Mutating a nanobody against a DUF6482 family protein

The starting design was a nanobody of 126 residues, modelled against a DUF6482 family protein from Dongshaea marina. It sat with its CDR3 loop lying along the target's last strand and reaching across to a helix, while CDR2 touched the strands alongside.

Target sequence: MQLSQFLNWADHGGHPPCYLMRCAEGLGYALEVEVHHHIEPVIDKKGTPYRFDSLDQAEHFLKKHGIHKAELILSLPYDEMVGEAIQQGEGQQTIPLQF

Starting nanobody: QVQLVESGGGPVEAGGSLRLSCAASGRTFGIAMMAWFRQAPGKEREFLSVLAPVLGTTSIADSVKGRFTMSRDPAKITVYLQMNGLKPEDTAVYYCAAANFLSTSRYYQPEIYQDWGQGTQVTVSS

Structure prediction before any mutation:
């Protein structure tokens, strides 16, 4: 979804179902949204995923647009779980955010 | 529900140290934040420190920074408040609290925490 569409949805009381995907170390958190029963990235005009350096930045941005909750998506330590996670199909944890 | 039990309070002389413990039981997998607060007689609850167990991050109130440290036992759902350089002004009931969601902008507000211990008294004599 384009950032402009996301913001138009949020600013008109739409309450977009928001997710924050924790990226690899130092790459921060990517903004995602649920649309049509799947989660997709929010992207800028150049097609770049919209990201935050910290959860504090993400909460502040979303709150400014009338959004007061999201789901934080984390992976378990990937380097320890590559073989086991593939076999078991789990390796992801979600934490509710409220702000 | 989460049940929280504080321990380690008591009388201590000024300049002394105490380590408070908070043991959590019940639905502990749903804990996103754990925090320490205190309440002196006639005052509102004061935020001291927060820990986000899964992220491993902590924050501490400026009023006690450098004297108090929050930590956890990763093998148990137990958090600690190490209190050094205690002063008579630190005399209060100390509370442990838990929330089932994470917030970087609201963690210092008592109203976001669903579960509270009964508190442990700390009394610092001069």
């Amino acid at each position: 979804m384009q950032l402009s569409q996301f913001l138009n949805w949020a600013d008109h009381g739409g309450h977009p179902p928001c997710y924050l995907m924790r990226c690899a170390e130092g790459l921060g958190y990517a903004l995602e949204v649920e649309v049509h029963h799947h989660i997709e990235p929010v992207i800028d005009k150049k097609g770049t995923p919209y990201r935050f350096d910290s959860l504090d930045q993400a909460e502040h941005f979303l709150k400014k647009h009338g959004i007061h909750k999201a789901e934080l998506i984390l992976s378990l330590p990937y380097d320890e779980m590559v073989g086991e996670a593939i076999q078991q199909g789990e390796g992801q944890q979600t934490i509710p955010l409220q702000f | 529900q989460v049940q929280l039990v504080e321990s380690g309070g008591g009388p201590v002389e000024a300049g002394g140290s105490l380590r408070l413990s908070c043991a959590a039981s019940g639905r502990t997998f749903g804990i996103a934040m754990m925090a320490w607060f205190r309440q002196a007689p006639g005052k509102e609850r004061e935020f001291l420190s927060v820990l986000a167990p899964v992220l491993g991050t902590t924050s501490i109130a400026d009023s006690v920074k450098g004297r108090f440290t929050m930590s956890r036992d990763p093998a148990k759902i137990t958090v600690y408040l190490q209190m050094n350089g205690l002063k008579p002004e630190d005399t209060a009931v100390y509370y442990c609290a838990a929330a089932n969601f994470l917030s970087t902008s609201r963690y210092y507000q008592p109203e976001i925490y669903q579960d509270w211990g009964q508190g442990t008294q700390v009394t610092v004599s001069s």

Residues are numbered sequentially along each chain, without an antibody numbering scheme. Every structure and outcome here is a prediction from a modelled interface, not a measurement.

In CDR3, F101 rested against target P96 and Q98, while L102 touched target L97 and formed backbone-to-backbone hydrogen bonds with P96 and Q98. S103 hydrogen-bonded to the backbone of target Q98. T104 and S105 met the target helix that carries L55, D56 and E59, and R106 lay against the target's terminal F99. In CDR2, V54 touched target Q93 and I95, and the nanobody's own L55 touched target L74. Each round mutated the current lead, meaning the best design up to that point, and was compared with it.

Round 1. The nanobody mutation S103A removed the hydroxyl that hydrogen-bonded to the backbone of target Q98. The modelled interaction became far weaker, and the starting design remained the lead. The variant could not be placed on the target with confidence, so it offered no contacts to inspect. Since alanine differs from serine only by that hydroxyl, the hydrogen bond probably helped to anchor CDR3.

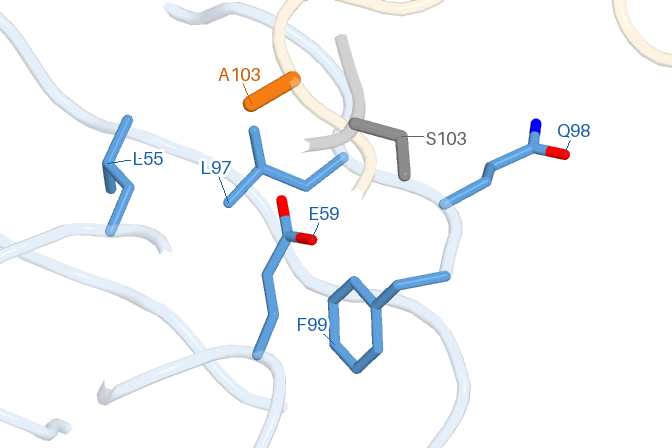
S103A laid onto the starting pose near target E59, Q98 and F99, with the old side chain in gray, the new one in orange and target residues in blue. These views use one predicted model apiece and draw its polar contacts as dashes; the text follows the consensus of the predictions, so the two can differ.

Round 2. S103N replaced the same serine, the partner of the target's Q98 backbone, with a longer polar residue. This was predicted to impair binding severely and was not kept. Again no reliable pose emerged. An amide can donate and accept hydrogen bonds, but it is bulkier than a hydroxyl and reaches farther, so the site seemed to require a particular geometry as well as polarity.

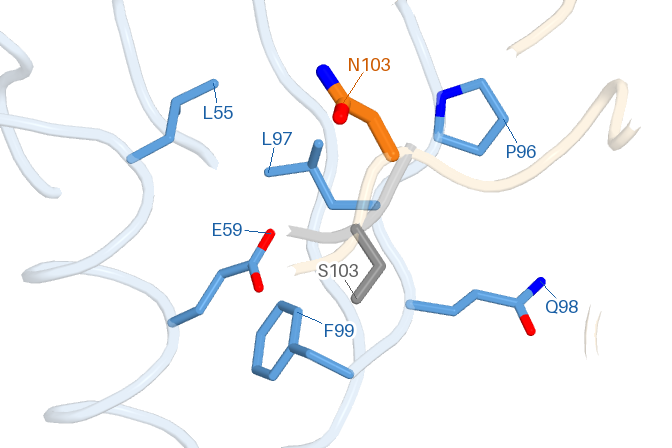
S103N laid onto the starting pose, with target E59, L97, Q98 and F99 nearby.

Round 3. F29G+L102M changed two nanobody loops at once. F29, in CDR1, had no lasting contact with the target, whereas L102 touched target L97 and paired its backbone with P96 and Q98. The pair gave a predicted gain and became the current lead. G29 also stayed off the target. M102 kept the backbone pairing and touched I95 as well as L97, although nanobody S105 lost its hydrogen bonds to target E59. Flexible methionine suits such a hydrophobic surface, but this round alone could not assign the gain to either mutation.

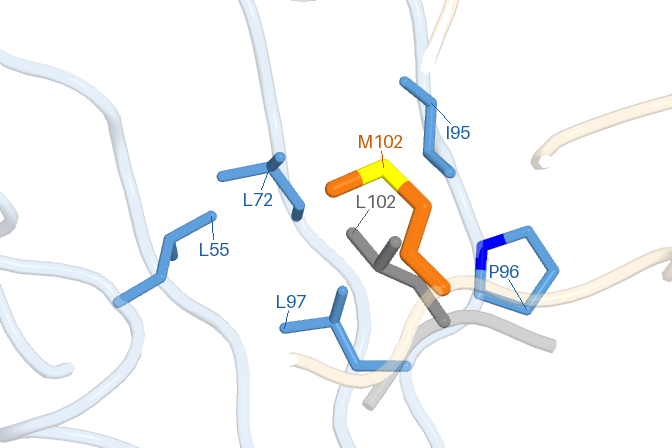
L102M beside target L72, I95, P96 and L97.

Round 4. M102L put leucine back in place of the methionine that touched target I95 and L97, leaving G29 as it was. The modelled interaction was essentially unchanged, and the lead retained M102. Leucine now touched I95 and L97 too, with the same backbone pairing. Because this variant differed from the start only by F29G, it pointed to that mutation as the main source of the earlier gain. The contacts did not explain why, though an indirect effect on loop shape was possible.

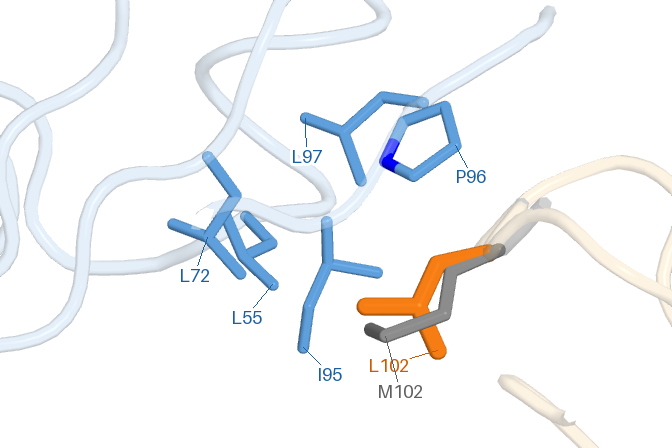
M102L beside target L72, I95, P96 and L97.

Round 5. F101Y added a hydroxyl to the nanobody ring that rested against target P96 and Q98. The result was a predicted loss, so phenylalanine stayed. Tyrosine touched the same residues, and nanobody S105 even recovered its hydrogen bonds to target E59. The contacts thus gave no clear cause. One possibility was that the hydroxyl paid a price for leaving water without finding a partner.

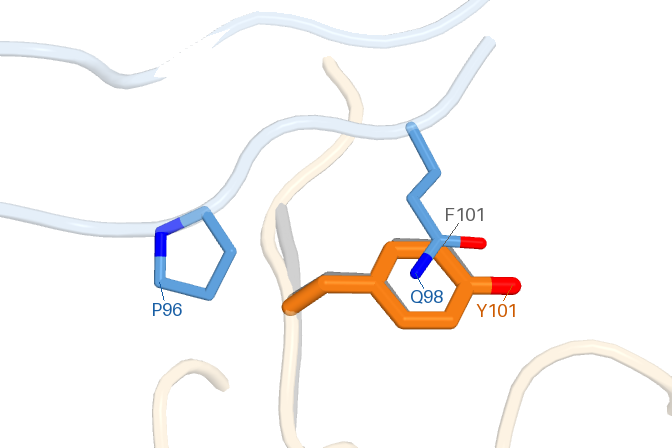
F101Y with target P96 and Q98.

Round 6. S103V put a branched, nonpolar side chain where the nanobody's serine hydrogen-bonded to the backbone of target Q98. A large loss was predicted, and the mutation was dropped. The model found no dependable placement for the variant. Alanine, asparagine and valine differ in size and polarity, but none offers a short hydroxyl, which was the likeliest common reason for their results.

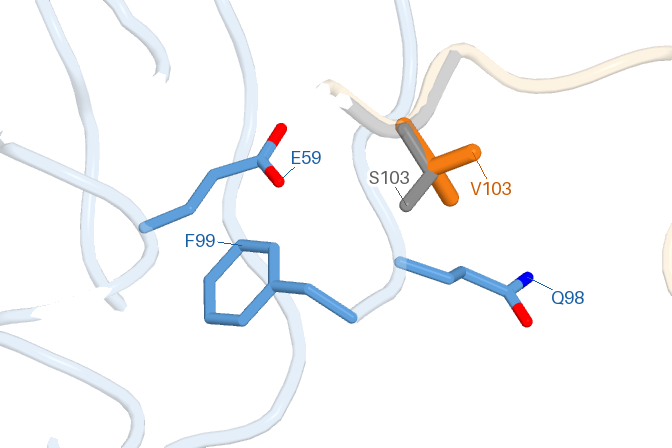
S103V laid onto the lead's pose near target E59, Q98 and F99.

Round 7. T104W brought a large aromatic residue to the part of CDR3 facing the helix. The threonine had touched target L55, D56 and E59, hydrogen-bonding to D56 and E59 through its side chain and to E59 through its backbone. The modelled interaction grew stronger, and the mutation was carried forward. W104 gave up the side-chain hydrogen bonds but lay against target L55 and D56 and kept the backbone bond. Meanwhile, nanobody S103 and S105 formed hydrogen bonds with target E59. The broad indole probably covered the helix surface better, while the neighbouring serines took over the task of satisfying the glutamate.

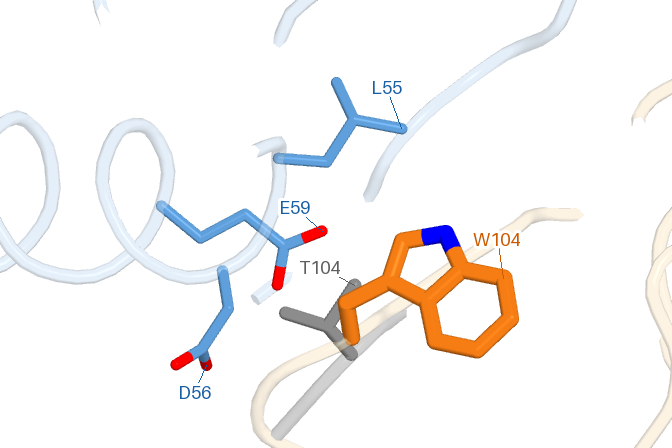
T104W with target L55, D56 and E59.

Round 8. W104H put a smaller, more polar ring in place of the nanobody tryptophan that covered target L55 and D56. It was predicted to be very harmful and was discarded. Histidine touched the same residues and kept the backbone hydrogen bond to target E59, but nanobody S103 lost its bond to that glutamate. Aromatic character alone was apparently insufficient, and tryptophan's size and hydrophobicity seemed to matter.

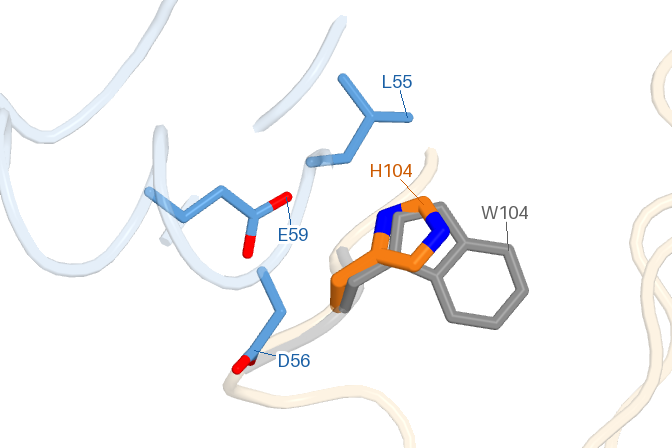
W104H with target L55, D56 and E59.

Round 9. V54A shortened a CDR2 side chain that, in the current lead, touched target I95. This was predicted to improve binding, and the variant became the new lead. A54 only grazed target L74, Q93 and I95, so the gain did not come from any new contact of its own. The branched valine may have crowded this edge of the interface, and trimming it may have let the nearby residues settle more closely.

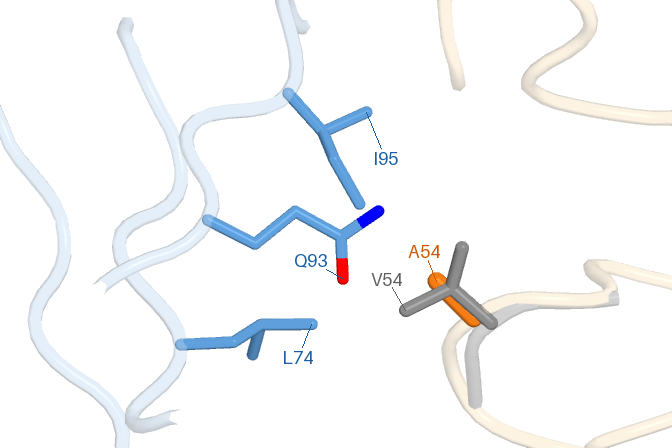
V54A near target L74, Q93 and I95.

Round 10. N100H altered a CDR3 residue that only brushed target P96. Predicted binding stayed about the same, and the lead kept N100. Histidine made the same marginal contact, while nanobody S105 gained a hydrogen bond to target K63 with no evident benefit. Position 100 probably lay too far to the side for this exchange to matter.

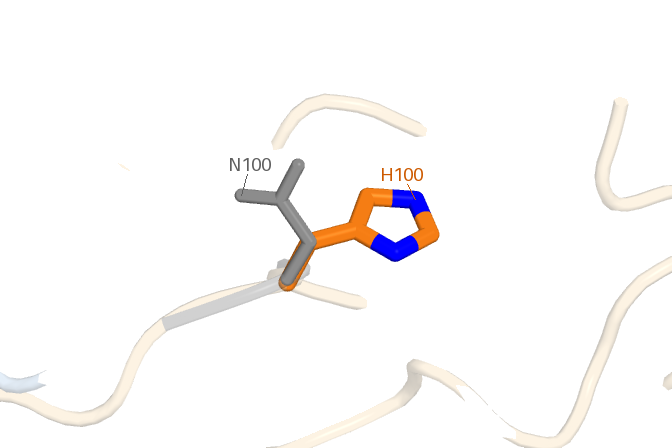
N100H, with no target residue close enough to be drawn.

Round 11. W104T returned the nanobody tryptophan over target L55 and D56 to threonine, this time with A54 present. The modelled interaction weakened, and W104 was retained. Threonine recovered its side-chain hydrogen bonds to target D56 and E59, and nanobody A54 came against target I95. However, the side chains of nanobody S103 and S105 let go of E59. This agreed with round 7 and suggested that a broad ring flanked by bonding serines was worth more than threonine's own polar contacts.

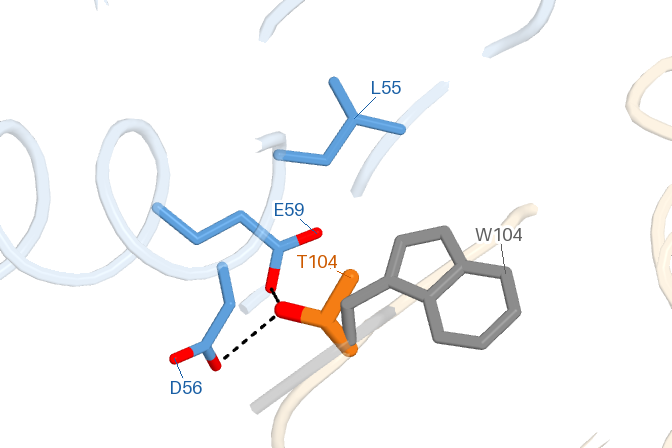
W104T with target L55, D56 and E59.

Round 12. G56N added a side chain at a CDR2 position that had no persistent contact with the target. The mutation was predicted to be harmless but brought no gain, so glycine stayed. N56 did not engage the target either, and the loop presumably had room for it.

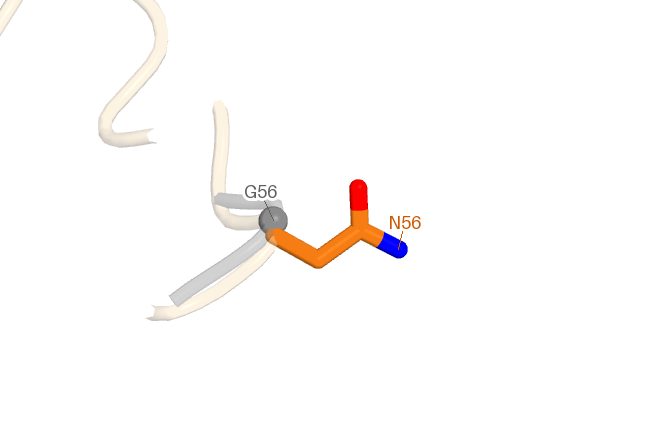
G56N, with no target residue close enough to be drawn.

Round 13. M102I replaced the nanobody methionine, which by now touched target L72 as well as I95 and L97 and still paired its backbone with P96 and Q98. Binding was predicted to suffer, and the lead was unchanged. Isoleucine kept the pairing and the contacts with I95 and L97 but did not reach L72. Elsewhere, nanobody S105 moved against target E59, while nanobody L55 lost target L72, S103 lost its bond to E59, and W104 lost D56. Since leucine had been tolerated earlier, isoleucine's branch next to the backbone was the likely difficulty, perhaps shifting the whole loop.

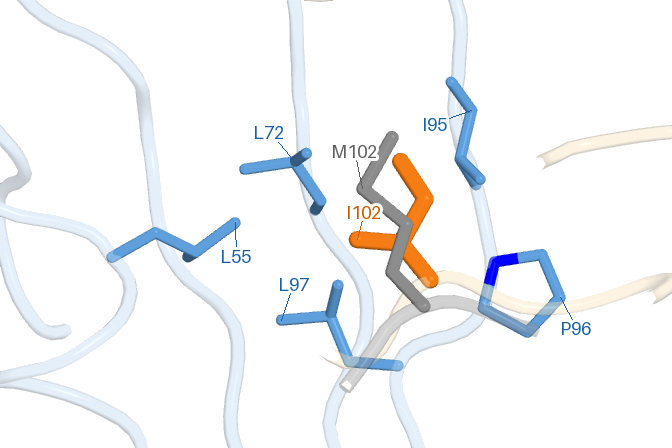
M102I beside target L72, I95, P96 and L97.

Round 14. E111D shortened an acidic residue farther along CDR3 that made no regular contact with the target. The prediction showed no real change, and E111 was kept. Aspartate also stayed clear of the target, and preserving the charge away from the interface probably disturbed little.

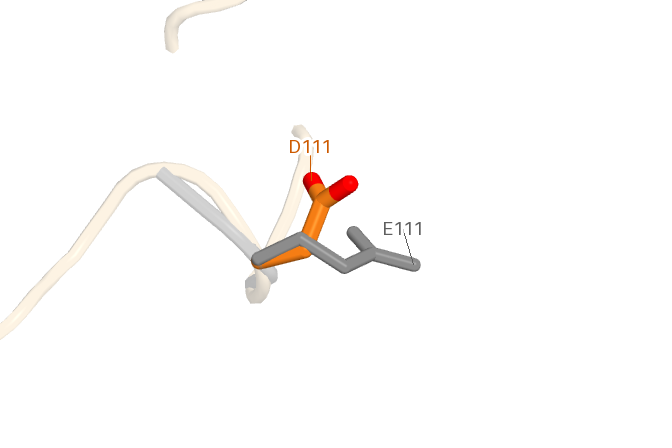
E111D, with no target residue close enough to be drawn.

Round 15. W104R placed a long, positively charged side chain where the nanobody tryptophan lay against target L55 and D56. A steep loss was predicted, and the mutation was rejected. No trustworthy pose was obtained. The acidic D56 and E59 of the target might seem natural partners for arginine, but, as with histidine and threonine, the loss of a broad nonpolar face probably counted for more than any polar attraction.

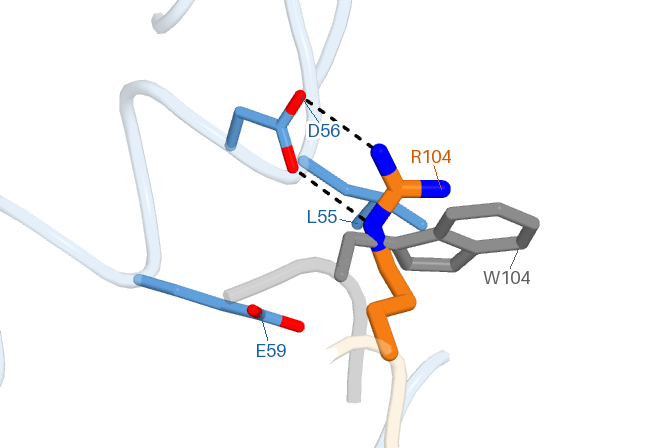
W104R with target L55, D56 and E59.

Round 16. R106E reversed the charge of the CDR3 residue lying against target F99. The mutation was predicted to be neutral, and the lead kept R106. Glutamate traded the F99 contact for a salt bridge with target K63, while nanobody S105 touched E59 and hydrogen-bonded to K63. Salt bridges exposed to water often contribute little, and this one may merely have offset the contact it replaced.

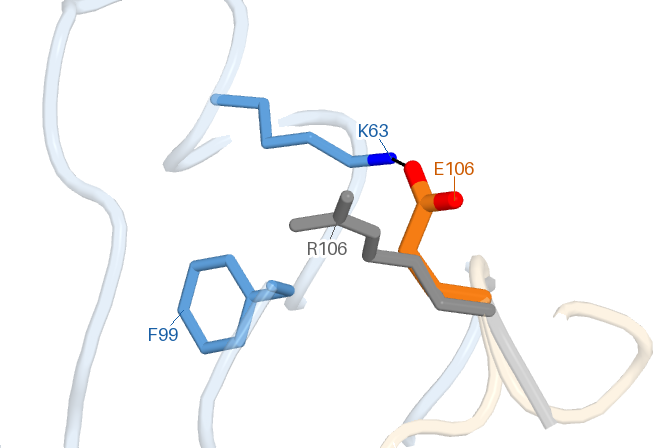
R106E with target K63 and F99.

Round 17. L55R+F101H made two hydrophobic nanobody residues polar. The nanobody's L55 had touched target L72 and L74, and F101 had rested against target P96 and Q98. The modelled interaction fell sharply, and neither mutation was kept. The variant had no well-defined position on the target. A charge among leucines and a polar ring against proline were both plausible causes, but their effects could not be separated.

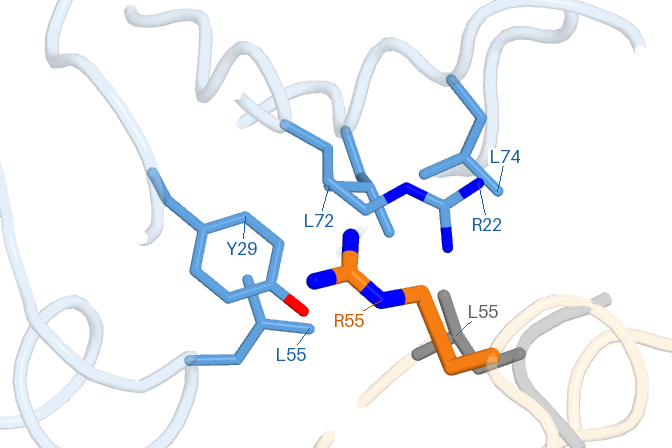
L55R laid onto the lead's pose near target R22, L72 and L74.

Round 18. F101L exchanged the nanobody ring against target P96 and Q98 for an aliphatic side chain. This was predicted to impair binding greatly, and phenylalanine was retained. Leucine touched the same residues, and nanobody S105 gained contacts with target E59 and K63. However, M102 lost target L72, and S103 lost its hydrogen bond to the target's Q98 backbone. Together with the tyrosine result, this suggested that a flat, wholly nonpolar ring best suited the proline and helped to position the residues that followed.

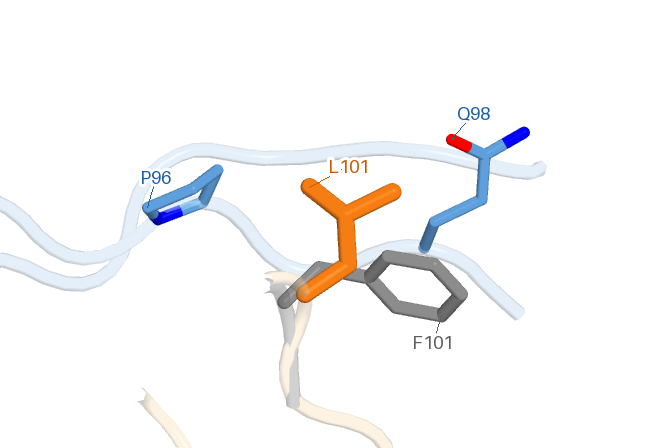
F101L with target P96 and Q98.

The best design overall was the lead from round 9, carrying F29G+V54A+L102M+T104W. Its interface was modelled with confidence, and it was predicted to bind far better than the starting design.

Final nanobody: QVQLVESGGGPVEAGGSLRLSCAASGRTGGIAMMAWFRQAPGKEREFLSVLAPALGTTSIADSVKGRFTMSRDPAKITVYLQMNGLKPEDTAVYYCAAANFMSWSRYYQPEIYQDWGQGTQVTVSS

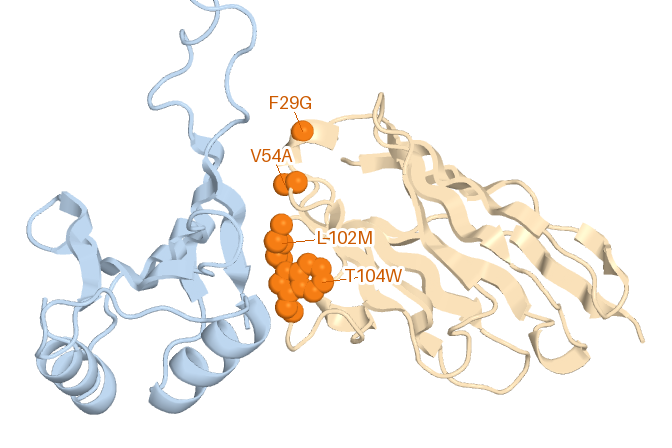
The final complex, with the target in pale blue, the nanobody in pale orange and the side chains that differ from the start as orange spheres.

The predictions favored a binder whose positions 101 to 105 bridged the target's last strand and its helix. Along the strand, they favored phenylalanine at 101 against target P96 and Q98, and methionine or leucine at 102, with its backbone paired to those residues and its side chain against I95 and L97. Position 103 called for serine, bonded to the target's Q98 backbone and E59. At the helix, they favored tryptophan at 104 over target L55 and D56, with S105 also bonding to E59. In CDR2, the preferred arrangement was a small alanine at 54 beside the nanobody's L55, which met target L72 and L74. Glycine at 29 appeared helpful without touching the target, while positions 56, 100, 106 and 111 tolerated the substitutions tried.

The changes predicted to be worth avoiding were replacing S103, putting tyrosine or leucine at 101, placing isoleucine at 102, using a smaller or charged residue at 104, and making 55 and 101 polar together. Added hydrogen bonds or a salt bridge at the edge, around target K63, brought no predicted advantage on their own.